Biochemist: The target is archaemetzincin from Aeropyrum: MESSLTFLLLPVGFPGEVLVTLARRAREAMPVPSLWLASTDPLEPPIEAYSWERMQFDAEKVNEHIHSVLYDYVREGIRIIGVVDADGYIPGFNFVFGLASTALGVATVYTRRLKTGGNGLYTERLLKEVLHEAGHLLGLDHCSNRECVMSFSRSVEEVDRKAPLFCSSCKAKLVLKYGSRGQ

The starting minibinder is: RRRRRRRFRRALRRLLDFLWRLLAKGEDIQVFFFFNIKKKGGKYTFKFSVEVEEDGKRRFVFFFNLRLER

Structure prediction before any mutation:
């Protein structure tokens, strides 16, 4: 079998009609051949992962929950990116836009902070964060090129400054590991 | 129980192989994964169907119903 670069976009806590177009755009932005599935039926968020004090989900626990529920998909090589209609954190951080649990093949993106400035900004920010987490799931670290989708973003303004594209260095790493687009 | 999970995984693999062959035909293929995930008594059940959009036309290609217990 060819390299199994299959992603599932999974809505968590909302009906995910927006994920259909997002999956197509993510496939088009990938520098290597990849299959992108979009689920419109949501998974319920795990209540046990929610911190009522913070009003946030623990992203590590959400990723573990998704892995547990969808283990058979992960075992067949599907990488899962959950889109969570909430705010997220990890211990030691005030919030995260997303978290990749690379050993689990699962990542999540948290949309609450992305939703400022209207639908056009939101959809671009969401695409960038999905591609960022996909890059982590494929083995990329953060990139020092501030315009690269793999750069670390501390705010939505920093997300807005980067492109929904992998820079030439990150693209080269993916091509080396998984092969070139169109091959 | 393990047999049901193996049948599910084999069906999933066959679906993925089919979808990859469709993708090889052109770039403009989008796969929609419609599934219902229900939790009852700590168990999950899955039903799913798959549609493909090619050149703006959507067609139904798979339906699968599996109960997976834990």
């Amino acid at each position: 079998m060819e390299s199994s670069l299959t992603f599932l976009l999974l809505p968590v806590g909302f009906p995910g009609e927006v994920l259909v177009t997002l999956a197509r755009r993510a496939r088009e932005a990938m520098p290597v051949p990849s299959l992108w599935l979009a689920s419109t039926d949501p998974l319920e968020p795990p209540i046990e992962a929610y911190s009522w004090e913070r009003m946030q989900f623990d992203a590590e626990k959400v990723n573990e929950h998704i892995h547990s529920v969808l283990y058979d998909y992960v075992r067949e090589g599907i990488r899962i990116i959950g889109v969570v209609d909430a705010d997220g954190y990890i211990p030691g951080f005030n919030f995260v836009f997303g978290l990749a649990s690379t050993a689990l093949g699962v990542a999540t993106v948290y949309t609450r902070r992305l939703k400022t400035g209207g639908n056009g900004l939101y959809t671009e920010r969401l695409l960038k964060e999905v591609l960022h987490e996909a890059g982590h799931l494929l083995g990329l670290d953060h990139c020092s090129n501030r315009e690269c989708v793999m750069s670390f973003s501390r705010s939505v303004e920093e997300v807005d400054r980067k492109a929904p594209l992998f820079c030439s260095s990150c693209k080269a790493k993916l091509v080396l590991k998984y092969g070139s687009r169109g091959q | 129980r393990r047999r049901r999970r193996r049948r599910f995984r084999r069906a999933l693999r066959r679906l993925l192989d089919f979808l990859w062959r469709l993708l090889a035909k052109g770039e403009d293929i989008q796969v929609f994964f419609f599934f219902n995930i229900k939790k009852k008594g700590g168990k999950y059940t899955f039903k799913f169907s798959v549609e493909v959009e090619e050149d703006g036309k959507r067609r139904f290609v798979f339906f699968f119903n599996l109960r997976l217990e834990r």

Structural biologist: Every structure and every effect on binding here comes from computation, not experiment.

Biochemist: Binder F33, on strand 1, touches target L8, L37 and Y73, while binder Y44, on strand 2, touches target V69. Would F33M with Y44F change binding?

Structural biologist: Yes, it is predicted to be far weaker, with no reliable pose. Losing a ring or a hydroxyl could be responsible, but the two cannot be separated.

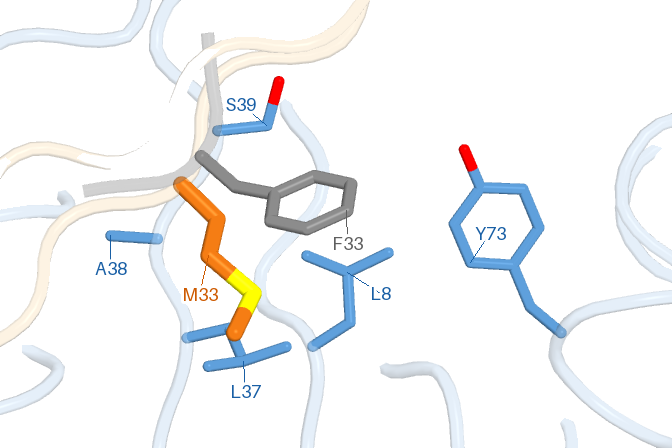
F33M overlaid on the earlier pose near target L8, L37 and Y73, with the old side chain gray, the new orange and the target blue. Each close-up shows one of several predicted models, with close polar atoms joined by dashes; the discussion ignores those that don't recur across predictions.

Biochemist: Back on the starting design, do L23M, Q30D, F33L and F35M weaken binding? L23, on helix 1, grazes target R27, S34 and L35. On strand 1, Q30 meets target R24, and F35 meets L10 and S39.

Structural biologist: No, they strengthen predicted binding, making this candidate the parent. M23 rests on target S34 and L35, D30 forms a salt bridge with R24, and M35 reaches S39, L70 and Y73. L33 keeps target L8 and makes backbone hydrogen bonds with A38 and T40. Slimmer side chains may let the strands pair, though the credit is shared.

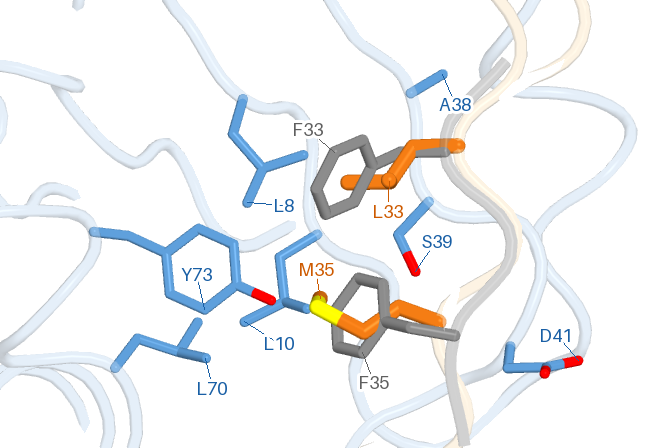
F35M and F33L near target L8, A38, S39, L70 and Y73.

Biochemist: Hypothetically, would R9K, L12F, R13K and N36S make binding worse or better? On helix 1, R9 pairs with target D72 and E76, R13 pairs with E76, and L12 lies against Y73, E76 and I78. N36 only brushes target D41.

Structural biologist: Far worse in the prediction, which finds no convincing pose, so the parent stays. Lysine keeps the charge but offers fewer hydrogen bonds, and phenylalanine may crowd the site.

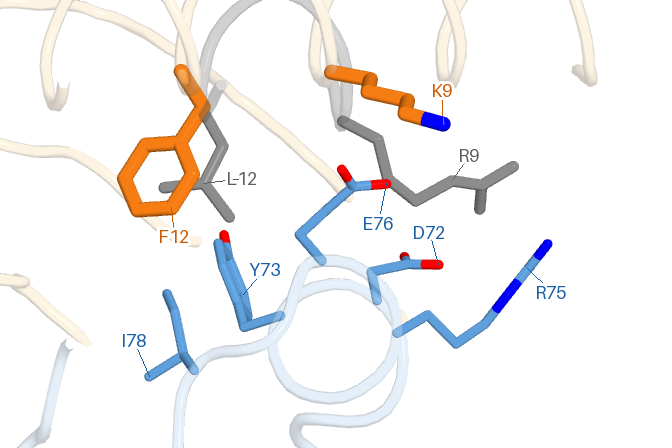
R9K and L12F near target D72, Y73, E76 and I78.

Biochemist: Describe the change in predicted affinity from M23L and I37A. M23 contacts target S34 and L35; I37, on strand 1, contacts target L43.

Structural biologist: Predicted affinity falls, and both are dropped. L23 hardly reaches its partners, A37 has no lasting contact, and binder L33 loses its backbone bond to target T40. Reduced packing plausibly contributes.

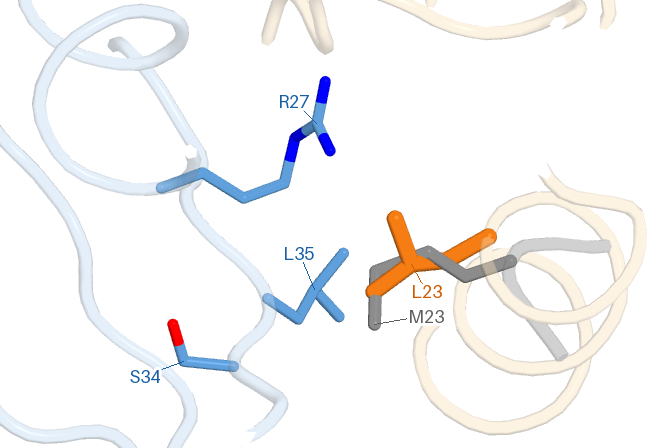
M23L near target R27, S34 and L35.

Biochemist: True or false: with R9H and D30W, the candidate no longer binds as well as the parent. R9 bridges to target D72 and E76 beside positive R75, and D30 bridges to R24.

Structural biologist: False; it is predicted to bind about as well, and the parent stays. H9 hydrogen-bonds to target D72 and E76, while W30 lies against R24, R27 and E28. These contacts may offset the lost salt bridges.

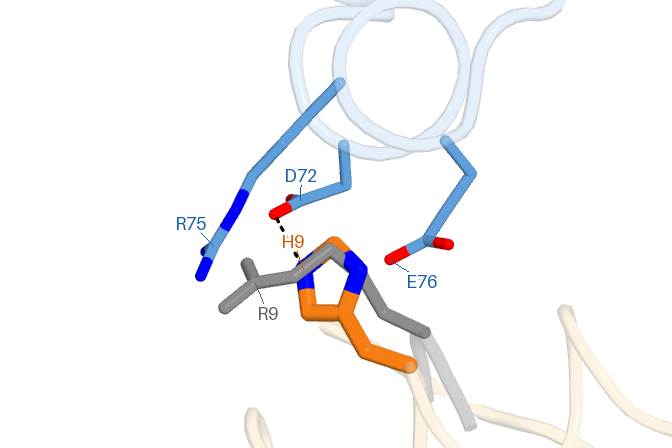
R9H near target D72, R75 and E76.

Biochemist: Would M35A with I37L bind any differently? M35 touches target S39, L70 and Y73, and I37 touches L43.

Structural biologist: No, essentially no differently in the model, so neither is kept. The pose shifts: A35 meets target L8 and L37 and pairs with A38's backbone, while binder L37 reaches target L10 and L43 and hydrogen-bonds to S39. The strand apparently has another, comparable fit.

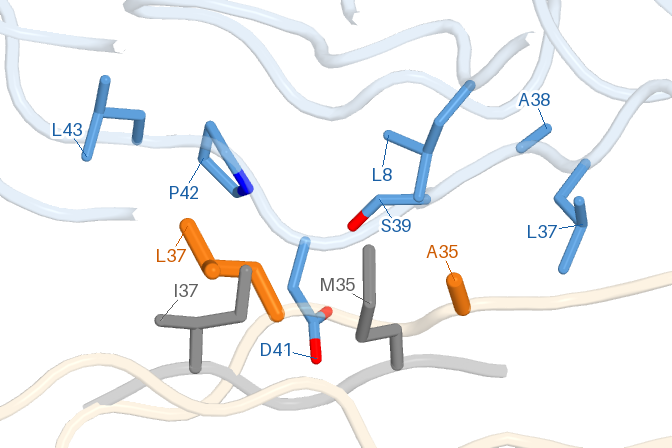
M35A and I37L, with the old binder overlaid on the new pose, near target L8, L37, A38 and L43.

Biochemist: Do F8N and N36G weaken binding? F8, on helix 1, rests against target D72 and Y73; N36 skims D41.

Structural biologist: Yes, predicted binding weakens, and both are discarded. N8 makes no stable contact, while G36 still skims target D41. Losing the ring probably costs packing, although glycine could also loosen the strand.

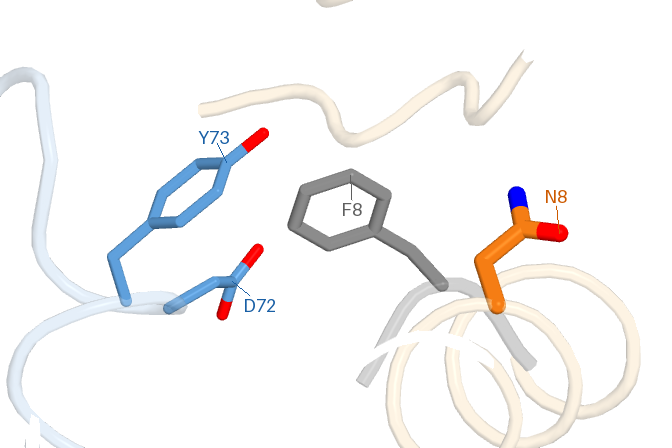
F8N near target D72 and Y73.

Biochemist: Hypothetically, would F34K, I37R, K40E and F48L make binding worse or better? On strand 1, F34 touches target T40, I37 touches L43, and K40 has no regular partner. F48, on strand 2, grazes target Y73.

Structural biologist: Better, by prediction, and this becomes the parent. The new side chains touch little, so their contacts don't explain it. Elsewhere, binder F32 and L33 gain contacts with target T40, and binder R58 pairs with target E17, suggesting an indirect benefit.

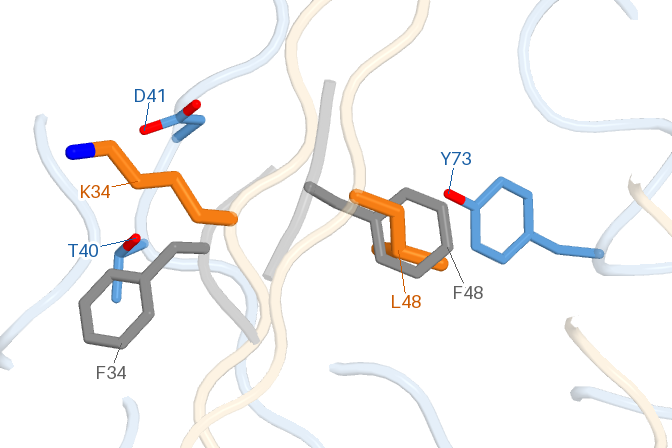
F34K and F48L near target T40, D41 and Y73.

Biochemist: Describe the predicted effect of D17R, L19V, W20R and M35H. On helix 1, D17 grazes target M1, L19 touches L35, and W20 covers P33 through L35 and hydrogen-bonds to T6. M35 meets target L8 and Y73.

Structural biologist: Predicted affinity falls sharply, no dependable pose emerges, and the parent stays. Shrinking one nonpolar contact and making two others polar probably suits these greasy surfaces poorly.

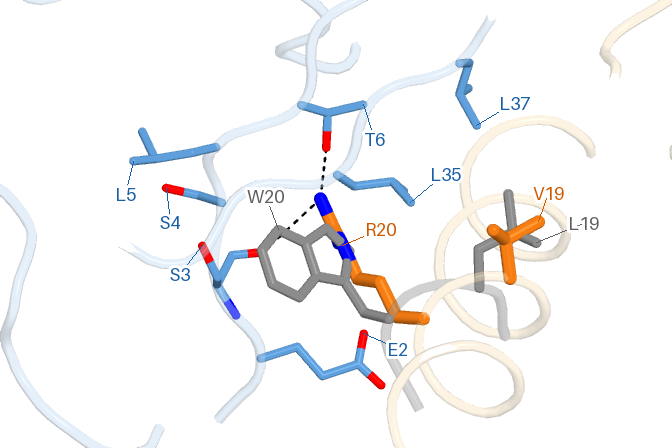
W20R and L19V near target L5, T6, L35 and L37.

Biochemist: True or false: R5Y, D17H, M23L and R9D leave the candidate binding less well. R5, on helix 1, pairs with target D72, and R9 with D72 and E76. D17 grazes target M1, and M23 meets S34 and L35.

Structural biologist: True, it is predicted to bind far less well, without a credible pose, so none is kept. Aspartate at binder position 9 would face two acidic residues, making repulsion a likely contributor.

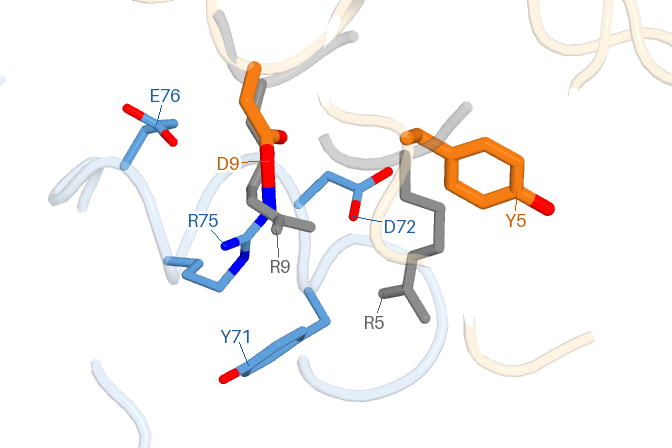
R9D and R5Y near target D72, R75 and E76.

Biochemist: Would the loop substitutions E27M and D28S change binding? E27 has no consistent partner; D28 bridges to target R27 but sits near acidic E28.

Structural biologist: Yes, modelled binding is stronger, and this is the new parent. S28 hydrogen-bonds to target R27, while M27 stays unengaged. Removing negative charge may relieve repulsion from target E28. Binder M35 also gains a backbone hydrogen bond to target D41, though binder R58 loses its salt bridge.

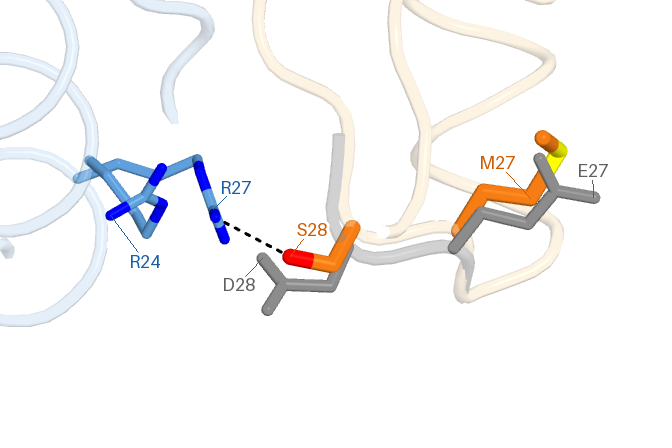
D28S and E27M near target R24 and R27.

Biochemist: Do R9Q, L16R, F32W and L33F weaken binding? R9 pairs with target D72 and E76, and L16, on the same helix, touches I78. F32 meets target V20 and T40, while L33 touches L37 and bonds with the A38 and T40 backbone.

Structural biologist: Yes, greatly in the prediction, which yields no trustworthy pose; the parent stays. Arginine is an awkward partner for target I78, and bigger rings might obstruct strand pairing, but no single cause is established.

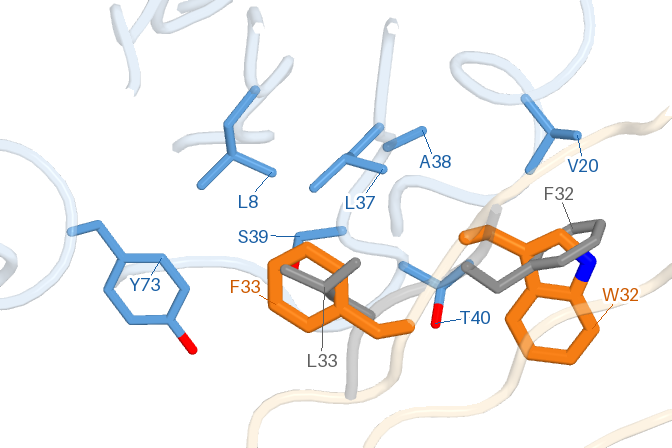
L33F and F32W near target L8, V20, L37, A38 and T40.

Biochemist: Hypothetically, would R5H and F32I make binding worse or better? R5 has its salt bridge to target D72, and F32 touches V20 and T40.

Structural biologist: Better, as computed, so both enter the parent. H5 lies against target D72 and hydrogen-bonds to it, and I32 keeps V20. Binder L12 regains target I78, and L33 picks up S39. Isoleucine's preference for strands may help, though either substitution could be responsible.

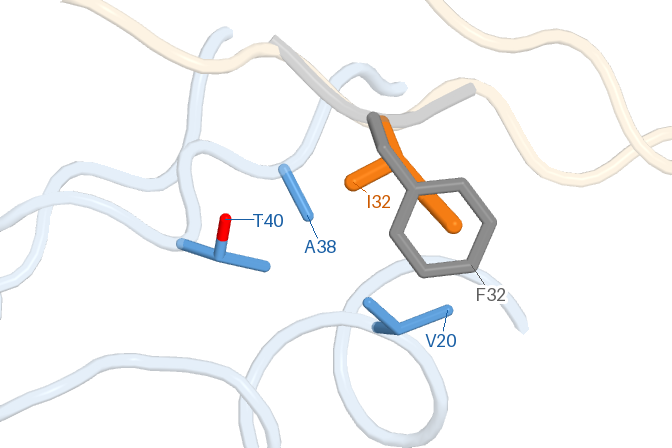
F32I near target V20, A38 and T40.

Biochemist: Describe the predicted effect of F8L, W20R, M35T and R37V. F8 touches target D72 and Y73. W20 spans target S4, L5 and P33 through L35, hydrogen-bonding to S4 and T6. M35 meets target L8, S39, D41 and Y73, while R37 has no fixed partner.

Structural biologist: Predicted affinity falls, and the parent is unchanged. Binder L8 retains only target D72, R20 keeps just a hydrogen bond to S4, and T35 and V37 make glancing contacts. Lost packing, including against target Y73, is the likely cost.

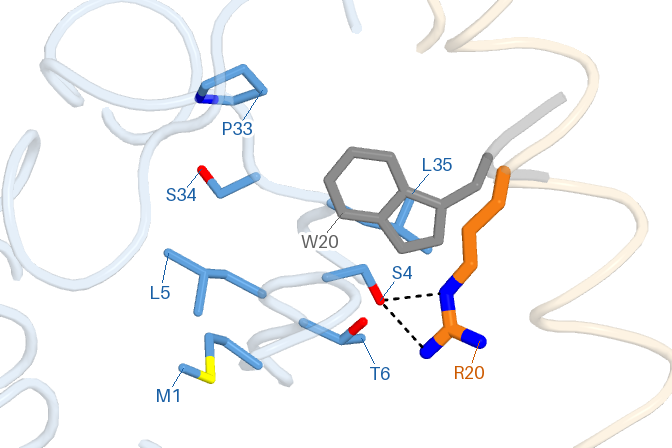
W20R near target S4, L5, T6 and L35.

Biochemist: True or false: W20H with K25A binds less well. W20 holds that same patch, while K25, on helix 1, has no sustained target contact.

Structural biologist: False; predicted binding is about equal, and the parent stays. H20 still lies against target S4, L5 and L35 and hydrogen-bonds to T6, while A25 remains unengaged. A smaller ring seems sufficient.

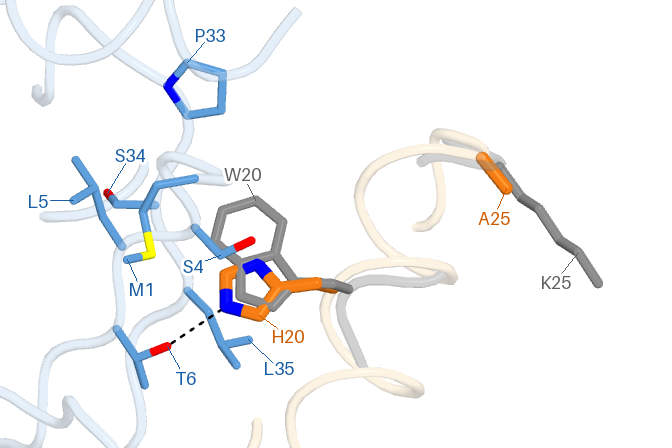
W20H and K25A near target S4, L5, T6 and L35.

Biochemist: Which design comes out best overall?

Structural biologist: The candidate that introduces R5H and F32I, predicted to bind far better than the start: RRRRHRRFRRALRRLLDFLWRLMAKGMSIDVILKMNRKKEGGKYTFKLSVEVEEDGKRRFVFFFNLRLER

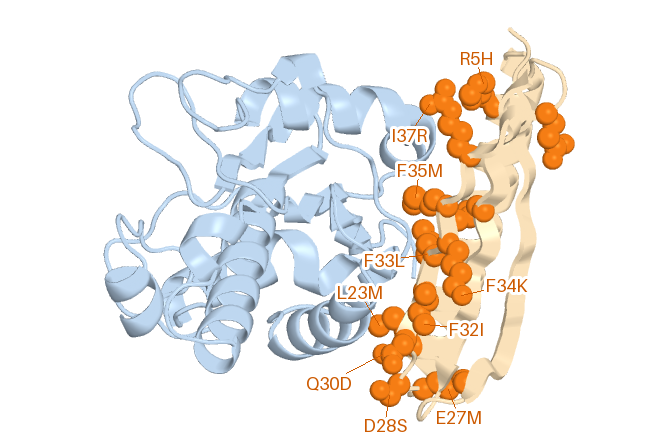
The final complex, with the target pale blue, the binder pale orange and side chains differing from the start as orange spheres.

Biochemist: What does this target want from a binder?

Structural biologist: The predictions favor a helix and a strand working together, although grouped substitutions leave individual preferences tentative. On the helix, binder positions 5, 9 and 13 offer hydrogen-bond donors to target D72 and E76: histidine at 5, arginine or histidine at 9, and arginine at 13. Binder F8, L12 and L16 cover the target's Y73 and I78 patch. Binder L19, M23 and a hydrogen-bonding ring at 20 cover the area around target L35.

On the strand, they favor nonpolar V31, I32, L33 and M35, with backbone pairing to target A38 and T40. Binder S28 and D30 suit target R27 and R24.

They argue against an acid at binder position 9, losing the rings at 8 or 20, putting charge on the nonpolar contacts, and enlarging 32 and 33 together.